# Tuning a minibinder against a Paenibacillus WXG100 protein

The starting design is a 65-residue minibinder with three helices, lying along the helices of a WXG100 family type VII secretion target from Paenibacillus.

Target sequence: MSRSIVVELVDLMNAEKEINDLMDMLEANKRHVRSIDESIGDWKGKSAEELRRKMDRFQNILGEWIADFKQQQIELVKYTYRMERADRGN

Starting design: MSSFSSSASVRARISALVTRIVRYSTPFADDLLSEDFLSEHDGENARTLEDFVGSLFELIEELDE

Co-folded model of the target and the binder:
């Protein structure tokens, strides 16, 4: 195994961990948003309605960000596989 | 198709996504601190919202680093 390929594979493993950690943080935040949305369900007034709309939009956007990271994770797995095949000599 | 060509390109794409998250989340968190939301509700409800905004800023700080 070439030293250059070994370093690259280690970097890719670290990138995979970083993506997983970021997705975990976004999922936790999404659960927290949902909890707040439930907590404010009985708040009254125009400002409460606006807050609920803002929280709903944020929850949707969090879902989109998680999907974007999931797509990057898929691409990372593909690239790592190609690097491992190259290390084995094709 | 969209694929990586190096570990540096992986990090660049991750950084670009993180940057977009931070840029959206910062004004959103600031907006939630508006006096209108906090002043309309009692201290426990206001504290619940403040705790959430605090956790948003913690998320933003972790993402920004």
């Amino acid at each position: 195994m070439s030293r250059s390929i070994v370093v690259e594979l280690v970097d890719l493993m670290n990138a995979e961990k970083e993506i997983n950690d970021l997705m975990d943080m976004l999922e936790a935040n999404k659960r927290h948003v949902r909890s707040i949305d439930e907590s404010i369900g009985d708040w009254k007034g125009k400002s409460a309605e606006e807050l609920r709309r803002k929280m709903d939009r944020f929850q949707n956007i969090l879902g989109e960000w998680i999907a974007d990271f999931k797509q990057q994770q898929i691409e990372l797995v593909k690239y790592t596989y190609r690097m491992e095949r190259a290390d084995r000599g094709n | 198709m969209s694929s990586f060509s190096s570990s540096a390109s992986v990090r660049a794409r991750i950084s670009a996504l993180v940057t977009r998250i931070v840029r959206y989340s910062t004004p959103f968190a600031d907006d939630l601190l508006s006096e209108d939301f906090l002043s309309e509700h009692d201290g426990e409800n206001a504290r619940t919202l403040e705790d959430f905004v605090g956790s948003l800023f913690e998320l933003i700080e972790e993402l920004d680093e």

All structures and binding changes here are computed predictions, not experimental observations.

The binder's opening loop rests F4 against target E75, L76 and Y79. Helix 1 lays I14, L17, I21, Y24 and F28 along a largely hydrophobic strip that includes target I19, F69, W65 and F58. Helix 2 and the following loop sit near target W43, S47 and L51, while helix 3 sets F52 among target H32, V33, I36, M55 and F58.

## 1. I21L and Y24W

When I21L and Y24W are applied, predicted binding weakens relative to the starting design. In helix 1, I21 originally nestles against target L26, W65 and F69, and Y24 against target F58, I61 and W65. The variant cannot be placed reliably, so a poor fit from altered branching or a larger ring is only a guess.

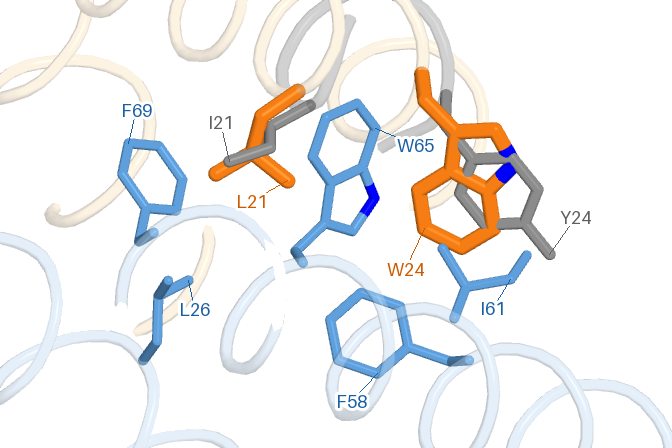
I21L and Y24W, with old side chains gray, new ones orange, and target L26, F58, I61, W65 and F69 blue. Throughout, dashed lines are the polar contacts of just the one model drawn; a bond that most other predictions lack is treated as absent in the text.

## 2. R13S and T48V

Per the predictions, R13S with T48V appears to boost binding. In helix 1, R13 only grazes target Q72, whereas S13 forms side-chain and backbone hydrogen bonds with it. In helix 3, T48 brushes target I36, and V48 lightly touches I36 and S39. The new bonds may help, as may removing a hydroxyl beside a hydrophobic residue, but neither replacement is isolated. Both are carried forward.

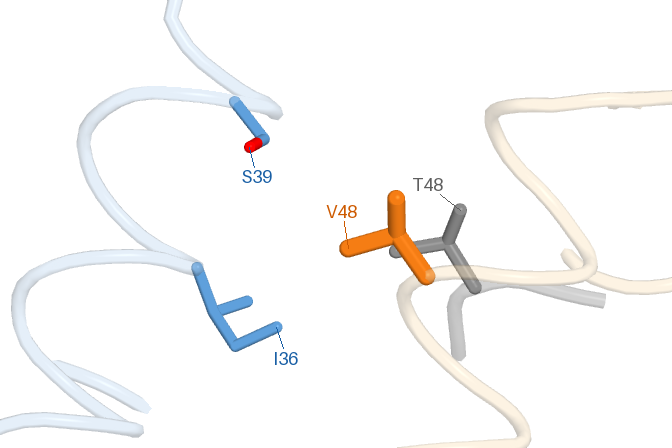
T48V beside target I36 and S39.

## 3. I14L and E40K

The I14L, E40K variant is predicted to engage the target less strongly than the best design so far. Leucine keeps position 14 against target I19 but trades A15 for F69, and binder V18 loses target L22. In helix 2, K40 merely skims target S47, to which E40 donates or offers a hydrogen bond. Either the shifted packing or the lost bond could be responsible, and both replacements are dropped.

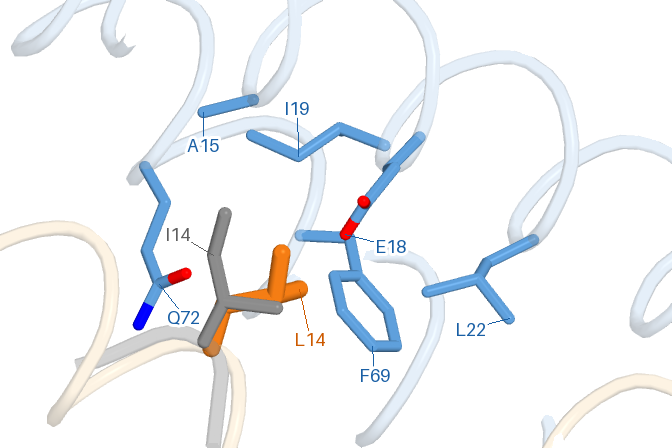
I14L among target A15, I19, L22 and F69.

## 4. S13R and Y24Q

Predicted binding under S13R and Y24Q is impaired. The restored arginine hydrogen-bonds to target Q72, but the backbone bond goes. Q24 touches and hydrogen-bonds to target W65 while giving up tyrosine's contacts with target F58 and I61. A polar bond may be poor compensation for an aromatic ring's broad surface. Neither replacement stays.

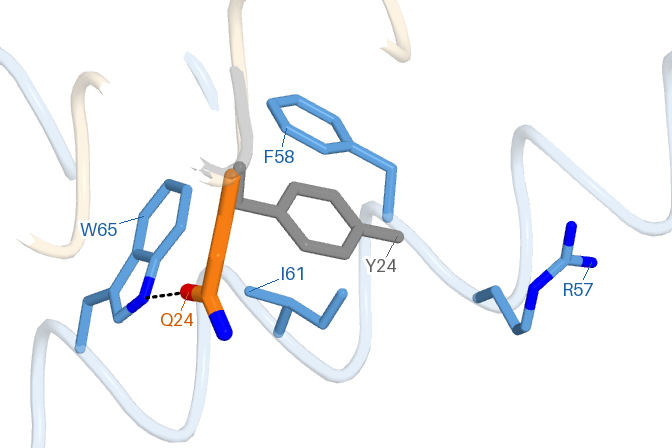
Y24Q with target R57, F58, I61 and W65.

## 5. S13H and Y24Q

With S13H and Y24Q applied, binding is expected to weaken. H13 leans on target Q72 without serine's hydrogen bonds, and Q24 again reaches target W65 but not F58 or I61. The repeat casts suspicion on Y24Q, although both variants carrying it also remove S13. This pair is set aside too.

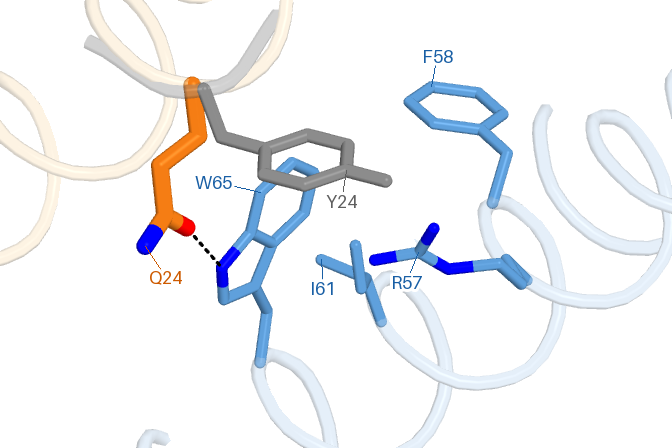
Y24Q facing target R57, F58, I61 and W65.

## 6. F4Y and F28L

In the modelling, F4Y with F28L appears roughly neutral. Y4 keeps the opening loop against target E75, L76 and Y79 but loses a backbone hydrogen bond to target R82. The smaller L28 holds target F58 and releases K54. The retained hydrophobic contacts may be enough, even though binder S13 also loses its side-chain bond to target Q72. The best design so far is unchanged.

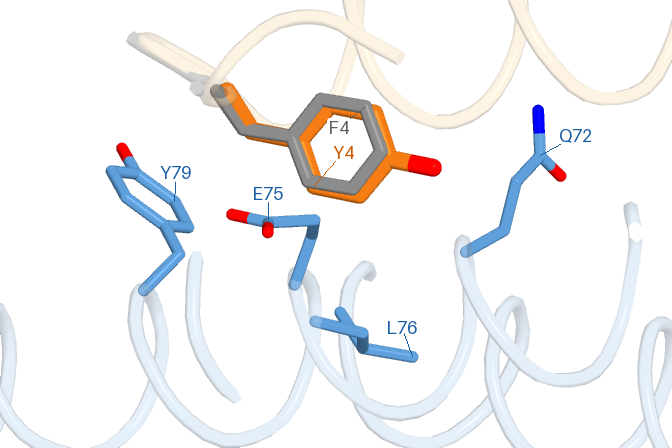
F4Y near target Q72, E75, L76 and Y79.

## 7. F4Y and I14L

The F4Y, I14L variant is computed to bind far less strongly than the best design so far. This time Y4 leaves target E75, L76 and Y79 and only brushes R82, while L14 again shifts from target A15 to F69. Binder V10 loses target L76, and S13 its bonds to target Q72. Since F4Y is tolerated alongside F28L, I14L or the combination seems to loosen this end of the interface. Neither is kept.

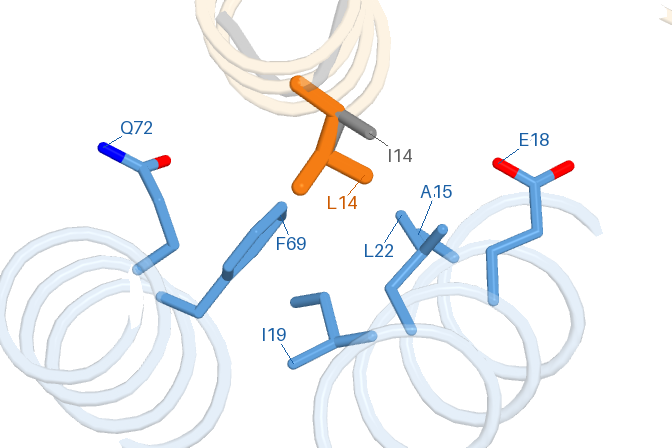
I14L with target A15, I19, F69 and Q72.

## 8. F52W and S55T

Modelled binding under F52W and S55T is severely impaired. W52 meets the same target residues as F52, while T55 touches target H32 without serine's hydrogen bond. Both helix 3 side chains grow, so crowding is plausible, but the contacts do not explain so large a drop. The pair is discarded.

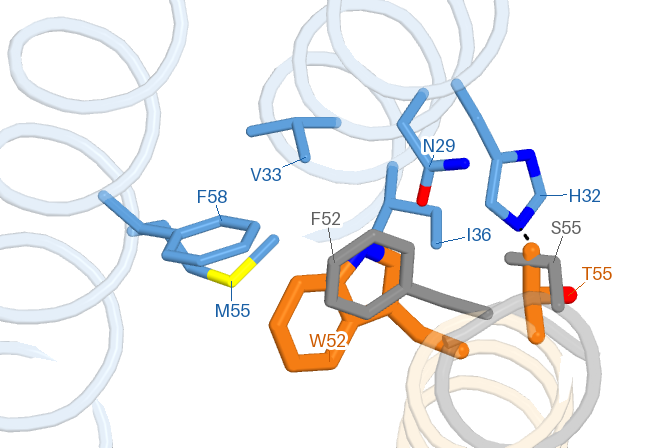
F52W and S55T against target H32, V33, I36, M55 and F58.

## 9. S5N and S7K

When S5N and S7K are applied, predicted binding weakens sharply. Beforehand, loop residue S5 has a backbone hydrogen bond to target Y79, and S7 in helix 1 bonds to target E8 and D11 while touching L12. Lysine might seem suited to those acids, but the site may need something small. With no dependable pose, the cause stays uncertain, and neither replacement advances.

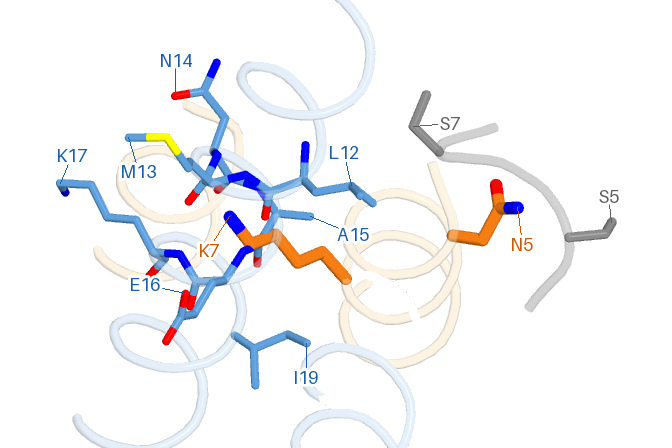
S5N and S7K, with the variant laid onto the earlier design's pose, and target L12, A15, E16 and I19.

## 10. H41M and L56F

Per the calculations, H41M with L56F appears to compromise binding. M41 touches target W43, just as histidine does. In helix 3, F56 keeps target F58 and adds N29, but binder V18, I21 and S55 lose their respective contacts with target L22, L26 and H32. The larger ring may nudge its neighbors out of place. Both replacements are dropped.

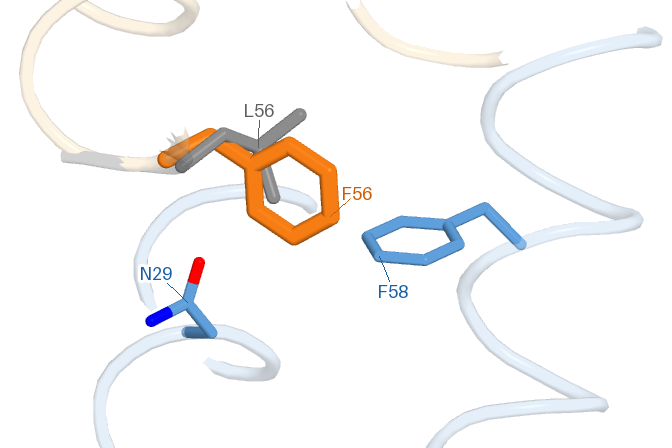
L56F beside target N29 and F58.

## 11. I21T and D31E

The I21T, D31E variant is predicted to engage the target far less strongly than the best design so far. Threonine puts a smaller, polar side chain where I21 meets target L26, W65 and F69. Glutamate lengthens the side chain that forms a salt bridge with target K54. Lost hydrophobic packing is a reasonable suspect, but no trustworthy pose confirms it. Neither is retained.

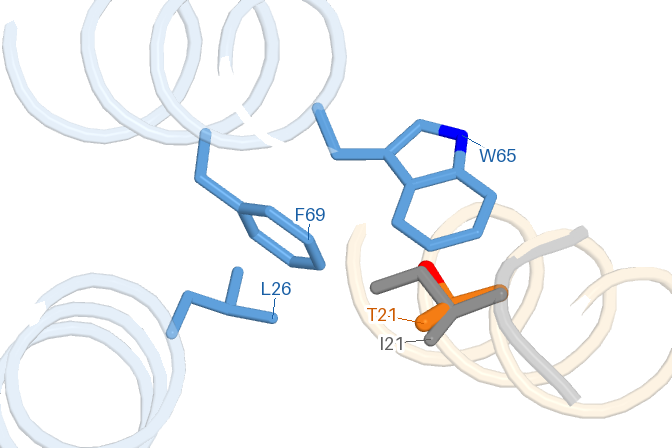
I21T among target L26, W65 and F69.

## 12. R11H and F52P

Expected binding under R11H and F52P is badly impaired. In the best design so far, binder R11 forms a salt bridge with target D11, which a shorter, mostly neutral histidine is unlikely to keep. Proline removes F52's ring from its hydrophobic pocket and tends to disrupt helices. Both explanations are inferences, since the variant's placement is unresolved, and it goes no further.

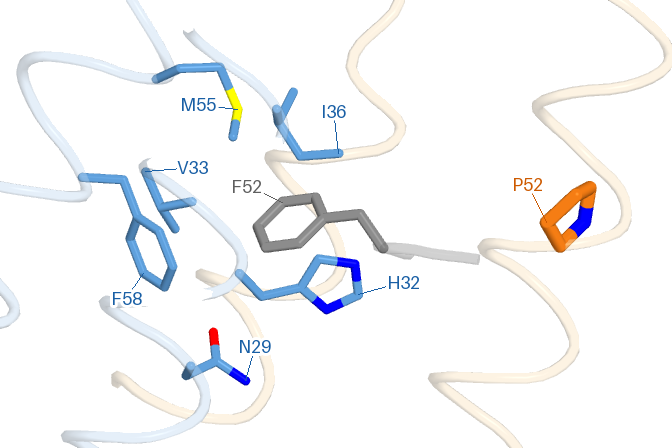
F52P, with the variant laid onto the earlier design's pose, near target H32, V33, I36, M55 and F58.

## 13. R20M and D51A

With R20M and D51A applied, binding is predicted to weaken. In helix 1, R20 forms a salt bridge with target D68, whereas uncharged M20 just grazes target W65. Position 51 hardly reaches target H32 before or after. The missing charge pair is a likely contributor, though binder S13 and L17 also lose contacts with target Q72. Neither replacement stays.

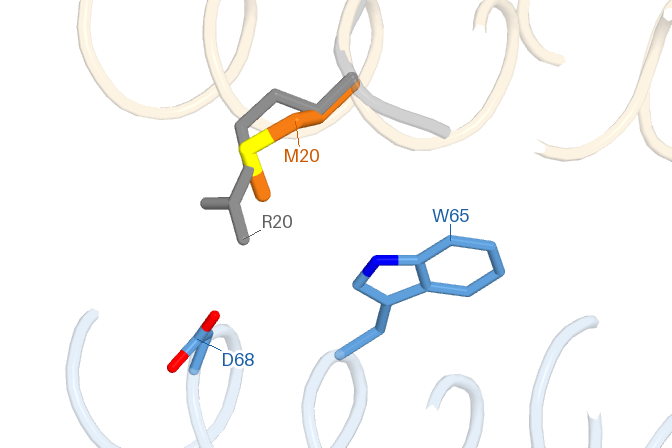
R20M near target W65 and D68.

## 14. Y24M and L49S

In the predictions, Y24M with L49S appears to compromise binding heavily. Methionine takes away the ring lying against target F58, I61 and W65, and serine removes the helix 3 leucine that meets target L51. Thinning both hydrophobic patches may be too costly, although the new contacts cannot be modelled with confidence. The pair is discarded.

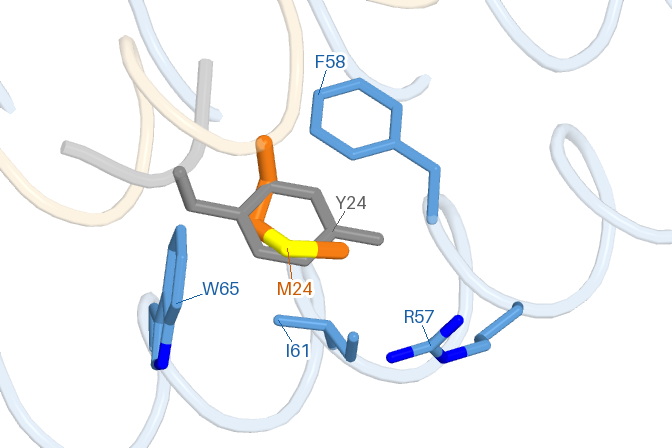
Y24M with target R57, F58, I61 and W65.

## 15. S2I and Y24E

The S2I, Y24E variant is computed to bind far less strongly than the best design so far. Loop residue S2 hydrogen-bonds to the backbone of target E75 and touches K78 and Y79, and isoleucine lacks its hydroxyl. Glutamate at 24 would bring a charge to a hydrophobic patch. Either could hurt, but no reliable pose emerges, and neither is kept.

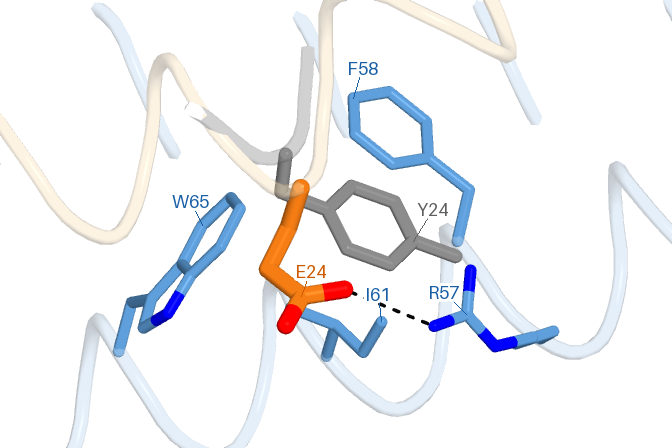
Y24E beside target R57, F58, I61 and W65.

## 16. H41F and L49I

Predicted binding under H41F and L49I is greatly improved. Where loop residue H41 contacts only target W43, F41 spreads across W43, S47, A48 and L51. Nearby, I49 keeps target L51 and adds W43. Together they seem to cover this largely nonpolar patch more fully, though their contributions cannot be separated. Both are carried forward.

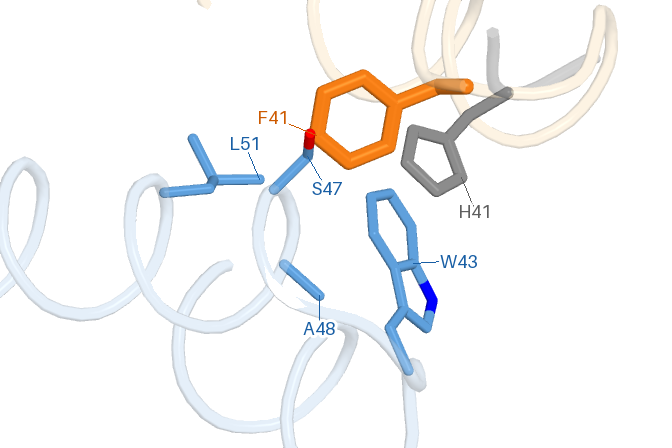
H41F, with the old binder laid onto the new pose, against target W43, S47, A48 and L51.

## What this target wants from a binder

The overall best design carries R13S, H41F, T48V and L49I. It is predicted to bind far better than the start, with a confidently modelled interface.

Final design: MSSFSSSASVRASISALVTRIVRYSTPFADDLLSEDFLSEFDGENARVIEDFVGSLFELIEELDE

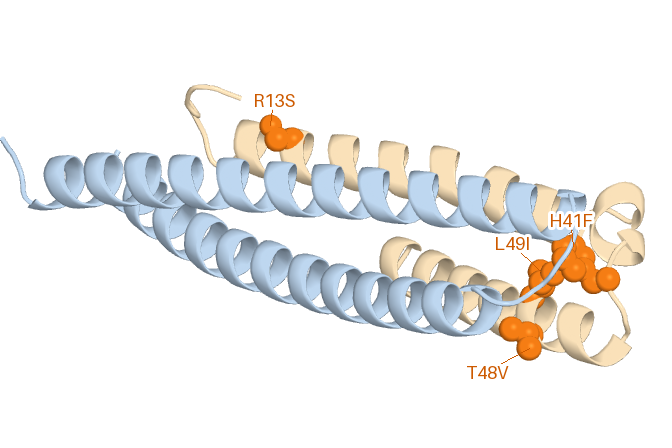
The final complex, with the target pale blue, the binder pale orange, and side chains that differ from the start as orange spheres.

The predictions favor a long, closely fitted hydrophobic face. That means isoleucine at binder positions 14 and 21, facing target I19 and W65 respectively, with tyrosine at 24 and phenylalanine at 52 both reaching target F58. They also favor binder F41 and I49 together over target W43 and L51.

Around that face, the favored design keeps small polar side chains: S7 by target E8 and D11, S13 by target Q72, and S55 by target H32. Binder R11, R20 and D31 supply opposite charges to target D11, D68 and K54, and binder F4 covers target L76 and Y79.

The predictions argue against losing the ring at binder position 24, putting polar residues at 21 or 49, swapping isoleucine for leucine at 14 or 21, adding bulk at 7, 52 or 56, and placing proline at 52. Because every replacement comes paired with another, each single-position preference remains an inference.